The starting design was a 65-residue minibinder that laid a helix and a strand against its target, an SgcJ/EcaC family oxidoreductase from Actinomycetes.

Target sequence: MVGLARSEAMTSCRSYAAQFAEDASYVIFMGDAMFGRAAIAQTHHEVFTRWQKGTRMAVKPVNVRMPNEFTVVVTTVGGIGTGDRIKFDKFQTFTLHRREGRWECVAFQNTEMSRRSKRAYRS

Starting binder sequence: GTLTLTFPPDDPADENSAVMRALRVLLDEGVDIEGLNLSFEVSIDDDGNYVVVVDISDADEEESN

The binder's first helix rested V19, M20, L23 and L27 on a largely hydrophobic target surface that included F20, V59, V72, F94, L96, W103 and F108. The binder's second strand ran alongside a target strand, with F40 and V42 making backbone hydrogen bonds to target V59 and M57. Loops and polar side chains added contacts around the edges.

All structures and binding effects described here were computed from modelled interfaces, not measured. Each variant was compared with the parent, meaning the best design up to that point, and changes are numbered on the binder.

The first variant, I44V in the second strand, was expected to leave affinity about the same. Isoleucine packed against target W51, and valine, one carbon smaller, did so too. The extra carbon apparently added little against the indole ring, and the starting design remained the parent.

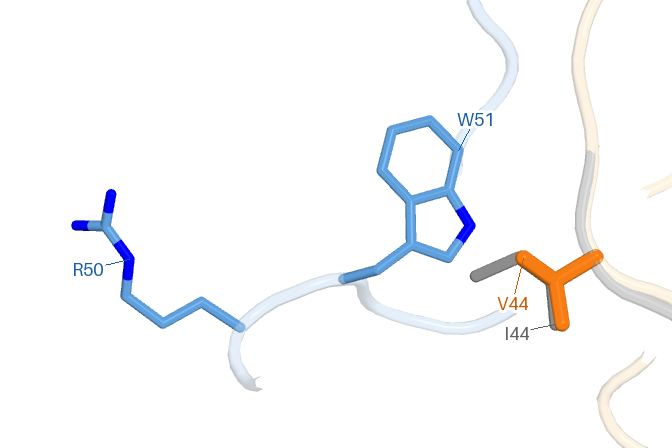
I44V beside target R50 and W51, with the old side chain in gray, the new one in orange and target residues in blue. Each close-up shows one of several predicted models, with close polar atoms joined by dashes; a bond that most other predictions lack is treated as absent in the text.

N16D in the helix, together with S39G in the second strand, also had no clear effect on predicted affinity. Aspartate, nearly the same shape as asparagine, kept the hydrogen bond to target Q92 and the packing on F108, and added a hydrogen bond to target N110. Position 39 only grazed the target as either serine or glycine. Elsewhere, binder D14 lost its hydrogen bond to target Y26, so gains and losses may have cancelled. Neither change was kept.

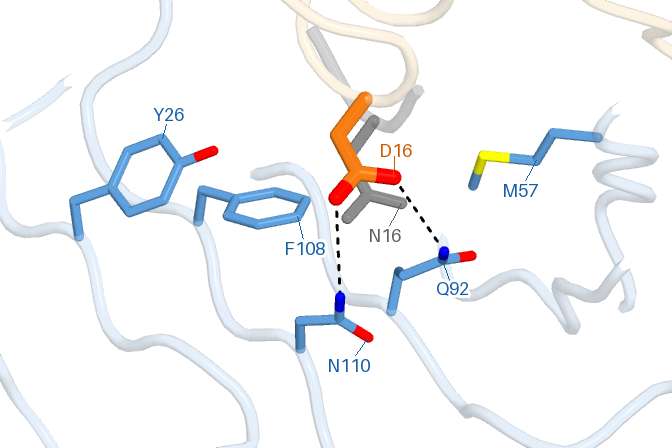
N16D with target Y26, M57, Q92, F108 and N110.

The helix changes N16Q and V25E were expected to reduce affinity. Glutamine lay against target F94 and F108 but no longer hydrogen-bonded to Q92, while position 25 had no consistent target contact before or after. Binder M20 also lost touch with target F108. A plausible reading is that this polar site suits the shorter reach of asparagine or aspartate, although V25E may have contributed. The parent stayed.

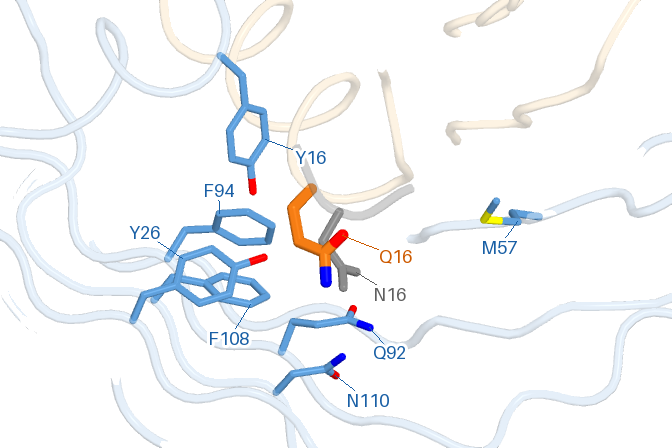
N16Q among target Y16, Y26, M57, Q92, F94, F108 and N110.

With I33L, in the loop after the helix, the design was expected to bind about as well as before. Isoleucine packed on target V64, whereas leucine, branching farther from the backbone, only brushed V64, V72 and V74. The neighbouring binder residue E34 gained a hydrogen bond to the backbone of target M66, perhaps making up for the looser fit. The change was not adopted.

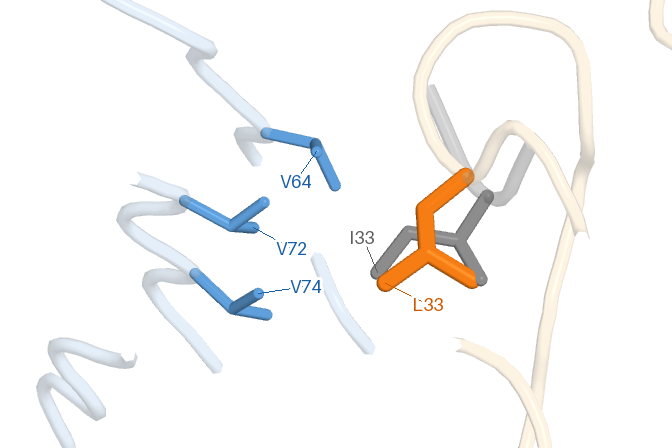
I33L near target V64, V72 and V74.

P8Y, in the loop before the helix, left predicted affinity essentially unchanged. Proline had no lasting contact with the target, and the larger tyrosine reached target M10. Other packing appeared as well, including binder Y50 against target W51. The contacts do not explain why these additions brought no benefit, and proline was retained.

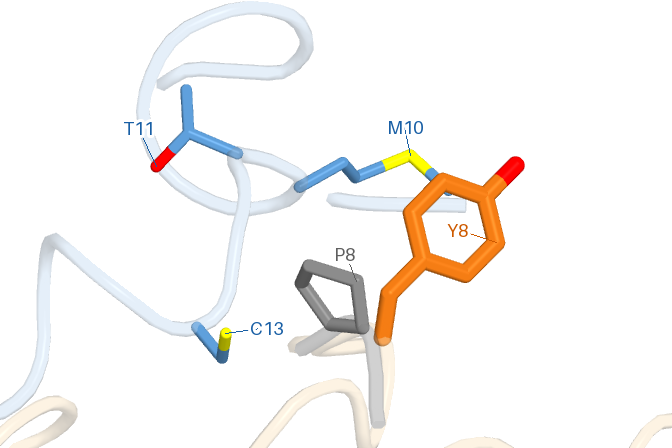
P8Y with target M10, T11 and C13.

T4V, in the first strand, was likewise expected to be neutral. It replaced a hydroxyl with a methyl group at a position where neither residue steadily touched the target. Valine generally suits a strand, but here it had no target surface to cover. The parent was unchanged.

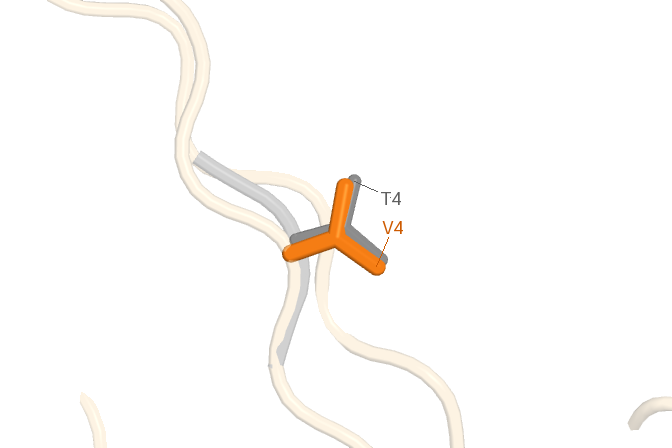
T4V, with no target residue close enough to be drawn.

The variant combining L27A in the helix with D46S in the loop after the second strand was expected to be a weaker binder. Leucine had packed on target V72, L96 and W103. Alanine kept its backbone hydrogen bond and packing with W103 but could not reach the other two. Serine, being uncharged, gave up the salt bridge that D46 had made with target K53. Either loss could account for the result, and both changes were discarded.

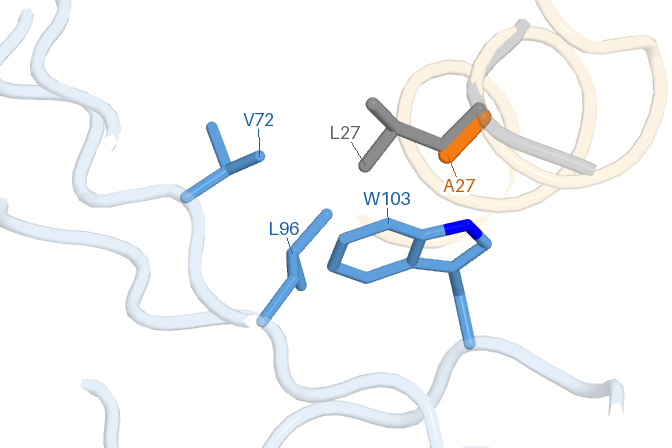
L27A facing target V72, L96 and W103.

S39L, in the second strand, was expected to enhance affinity. Serine had only skimmed target V59, while leucine packed against target K60. Although lysine ends in a charge, its stem is a hydrocarbon chain that a nonpolar neighbour can cover. That packing probably explains the gain, along with leucine sitting beside the paired backbones, and it came despite binder E41 losing its packing on target R56. This variant became the parent.

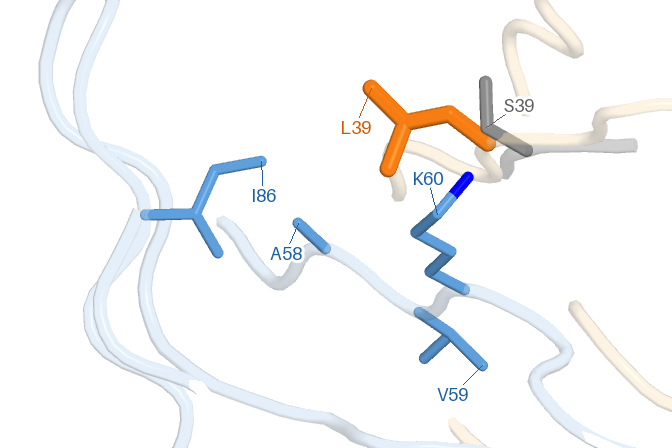
S39L beside target A58, V59, K60 and I86.

On this new parent, D11E in the loop before the helix made no appreciable difference to predicted affinity. Aspartate, which in the parent hydrogen-bonded to target Q19, gave way to a longer acid that lay against target C13. The loop seemed able to trade one peripheral contact for another, and D11 was retained.

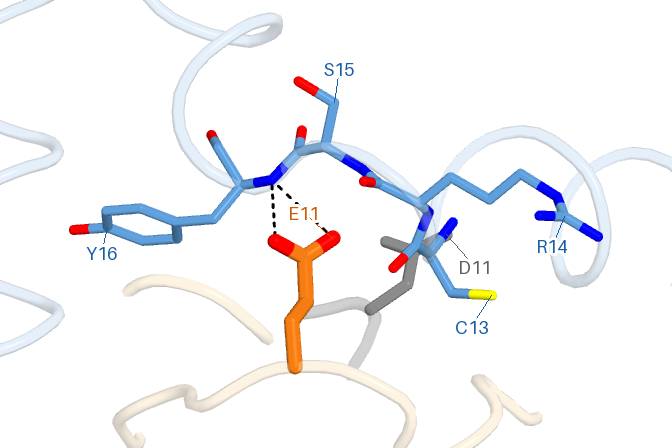
D11E near target C13, R14, S15 and Y16, with the old binder laid onto the new pose.

D28E, in the helix, was expected to give a binder of similar strength. Both acids hydrogen-bonded to the backbone of target W103, and the longer glutamate also packed against that residue. Binder M20 meanwhile lost its contact with target F108, which may have offset the addition. The change was not carried forward.

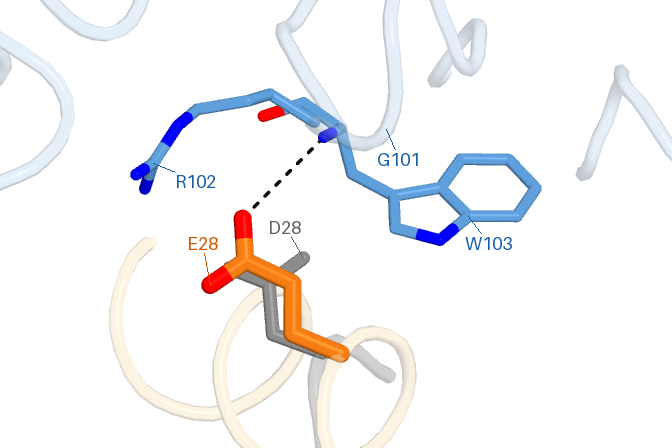
D28E with target G101, R102 and W103.

Pairing L27Y in the helix with E41D in the second strand was expected to reduce affinity. Tyrosine packed on target M66, V72 and W103 instead of L96 and W103, and aspartate preserved the salt bridge to target R56. The binder shifted, however, losing the backbone hydrogen bond between its F40 and target V59, as well as the bond from its D28 to target W103. The bulky ring may have displaced the helix, or the shorter acid may have tugged on the strand. The parent was kept.

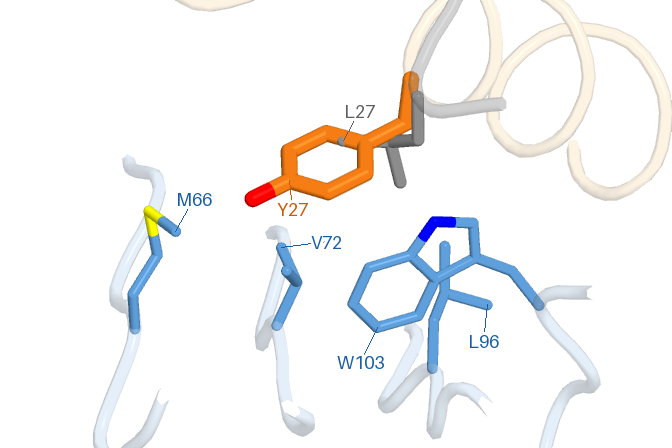
L27Y among target M66, V72, L96 and W103.

Predicted affinity held steady with the helix changes R21K and R24T. Lysine packed on target Q19, which R21 had hardly reached. Threonine gave up the packing of R24 on Q19 and its hydrogen bond to the backbone of target W103, resting against W103 instead. Binder L23 and L27 gained packing on target L96 and V72, respectively. The arginine's hydrogen bond thus appeared replaceable in this combination, but the variant did not displace the parent.

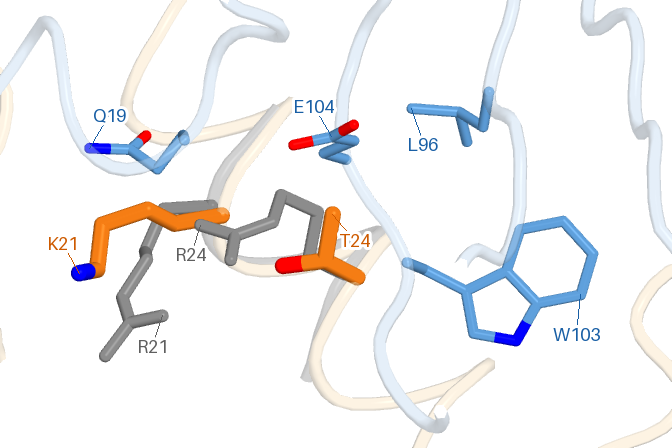
R24T and R21K with target Q19, L96, W103 and E104.

L23R in the helix, combined with E41D in the strand, was expected to reduce affinity sharply. In the parent, L23 packed on target F94 and E41 formed a salt bridge with target R56. The variant could not be placed reliably on the target, so its contacts are unknown. Forcing a charged arginine onto a hydrophobic surface is the likelier cause, since aspartate had kept the salt bridge earlier. Still, E41D was never tried alone and cannot be cleared. Both changes were dropped.

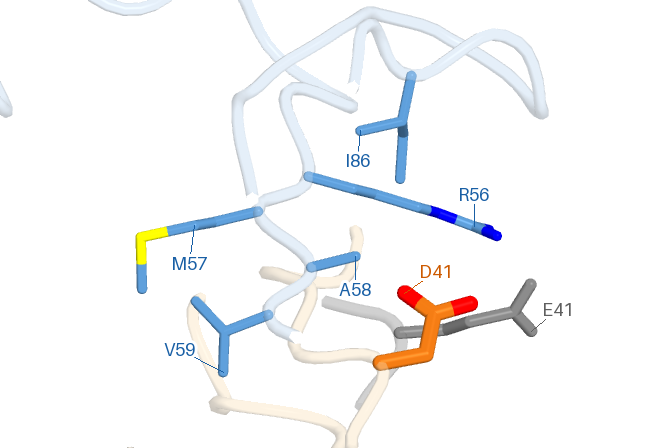
E41D with target R56, M57, A58, V59 and I86.

A variant with the loop changes D10L and E34S, on opposite sides of the helix, was expected to match the parent in affinity. Leucine packed on target Y16, whereas aspartate had only grazed target C13. Serine kept the contact that glutamate had made with target V64 but lost the one with M66. These edge positions seemed tolerant, or their effects balanced, and the parent stayed.

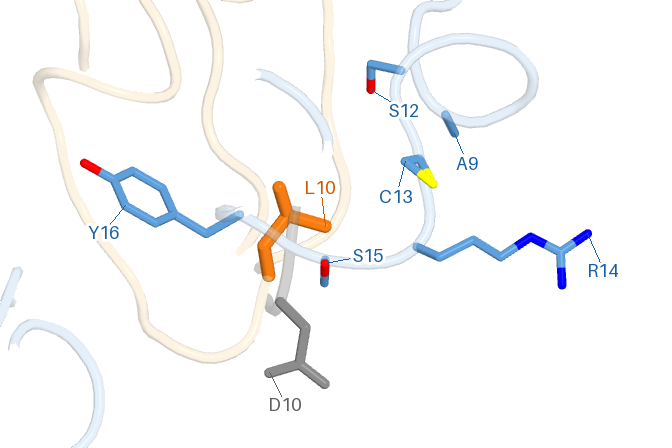
D10L near target A9, S12, C13, R14, S15 and Y16.

D11L in the loop and F40S in the second strand together gave what was expected to be a weaker binder. Leucine exchanged the hydrogen bond to target Q19 for packing on target M10, S12 and C13. Serine lost the phenylalanine's packing on target V59 and P61, and its backbone paired with M57 instead of V59. The binder moved, making new backbone bonds near the target's N-terminus while its helix lost contacts with target L96, W103 and F108. The aromatic ring may have helped hold the strand in register, though its removal was not tested separately. Neither change was kept.

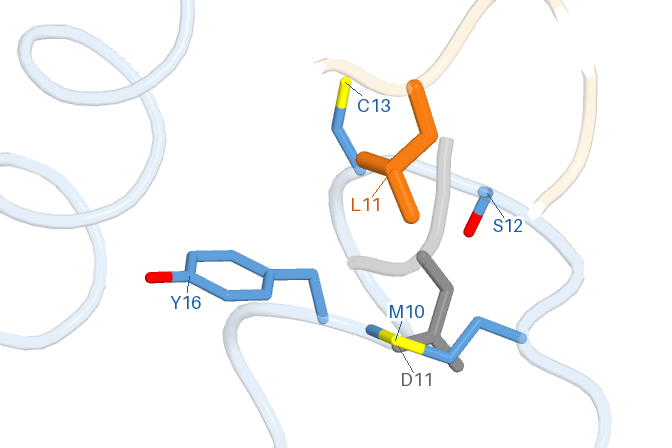
D11L with target M10, S12, C13 and Y16, the old binder laid onto the new pose.

The helix changes E15P and M20I were expected to enhance affinity. Glutamate had packed on target M57, and proline packed on both M57 and W51. Proline is often comfortable at the start of a helix, where it can restrain the backbone while offering a nonpolar ring. Isoleucine kept the methionine's contacts with target F20, F94 and C105, and reached Q19 instead of F108.

The preceding loop also engaged the target more, with binder D10 packing on target Y16 and binder P12 packing on target H44 and making a backbone hydrogen bond to it. Binder D28 lost its bond to target W103. Better packing and a steadier loop could explain the gain, but the credit cannot be divided between the changes. Both entered the new parent.

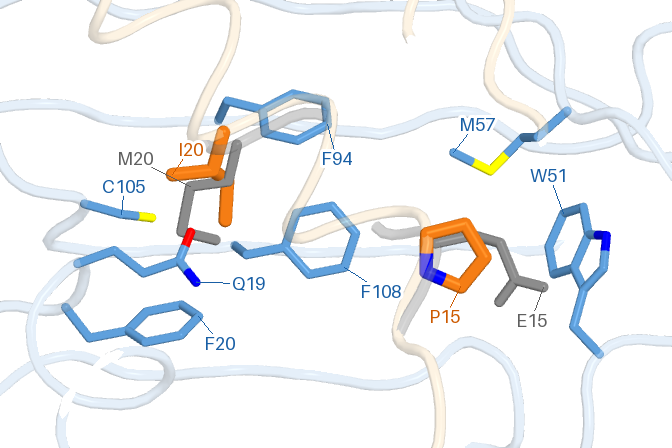
M20I and E15P with target Q19, F20, W51, M57, F94, C105 and F108.

E34R, in the loop after the helix, was expected to have little effect on affinity. Arginine kept the packing on target V64 and extended to M66, and binder D28 regained its hydrogen bond to target W103. Reversing the charge without consequence suggests that charge mattered little at this edge. The parent was retained.

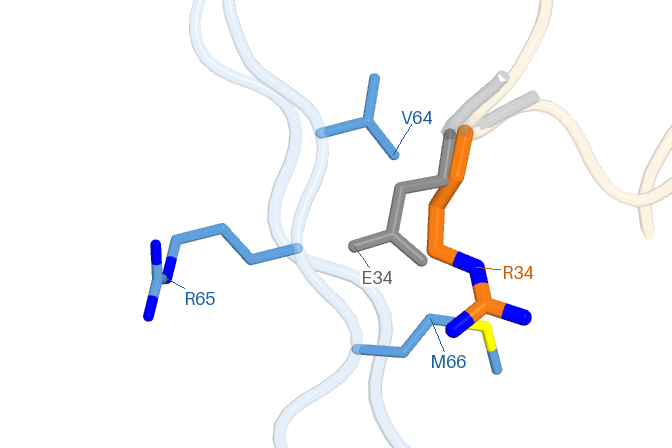
E34R beside target V64, R65 and M66.

D28E in the helix, joined by N37V in the second strand, was expected to reduce affinity. Glutamate packed on target W103, which aspartate now scarcely touched, and valine reached target K60, where asparagine had made no steady contact. Yet the binder shifted, and its D10 and P12 lost contacts with target Y16, H44 and H45. Because D28E alone had been neutral on an earlier parent, suspicion falls on N37V or on the combination. Neither change was adopted.

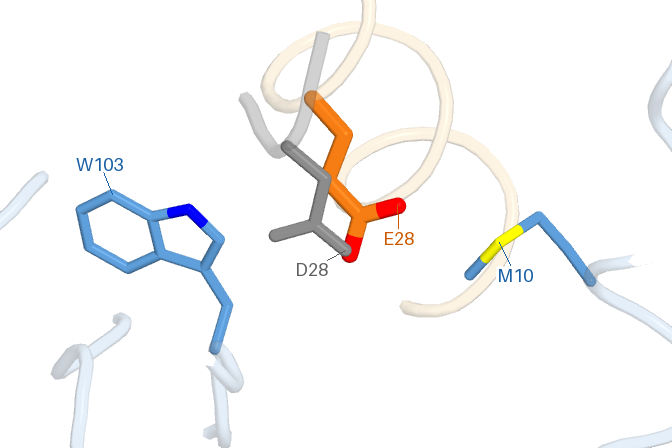
D28E with target M10 and W103.

The best design overall carried E15P, M20I and S39L. It had a confidently modelled interface and was expected to be a much stronger binder than the starting design.

Final binder sequence: GTLTLTFPPDDPADPNSAVIRALRVLLDEGVDIEGLNLLFEVSIDDDGNYVVVVDISDADEEESN

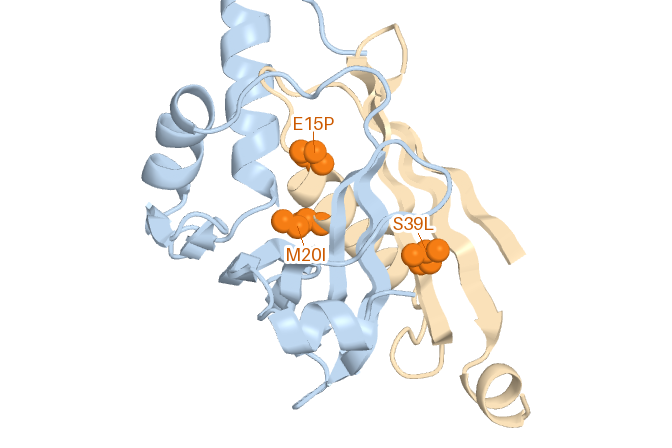
The final complex, with the target in pale blue, the binder in pale orange and the side chains that differ from the start as orange spheres.

For this target, the predictions favored a binder helix with medium-sized hydrophobic side chains: V19, I20, L23 and L27 over the target surface formed by F20, V59, V72, F94, L96 and W103. They also favored a short polar residue at binder position 16 to hydrogen-bond with target Q92. Proline at 15, tested only together with I20, sat against target W51 and M57, with the preceding loop on target Y16 and H44.

Along the binder strand, the favored arrangement paired the backbones of F40 and V42 with target V59 and M57, set the F40 ring on target V59 and P61, and kept E41 opposite target R56. Leucine at 39, against target K60, was the only change shown to improve predicted affinity by itself.

The changes to avoid, each seen only in a pair, were above all arginine at binder position 23, then alanine or tyrosine at 27, serine at 40, glutamine at 16 and probably valine at 37. Binder positions 4, 8, 10, 33, 34 and 44 tolerated the substitutions tried without benefit, and extra contacts were not favored when they came with a displaced helix, strand or loop.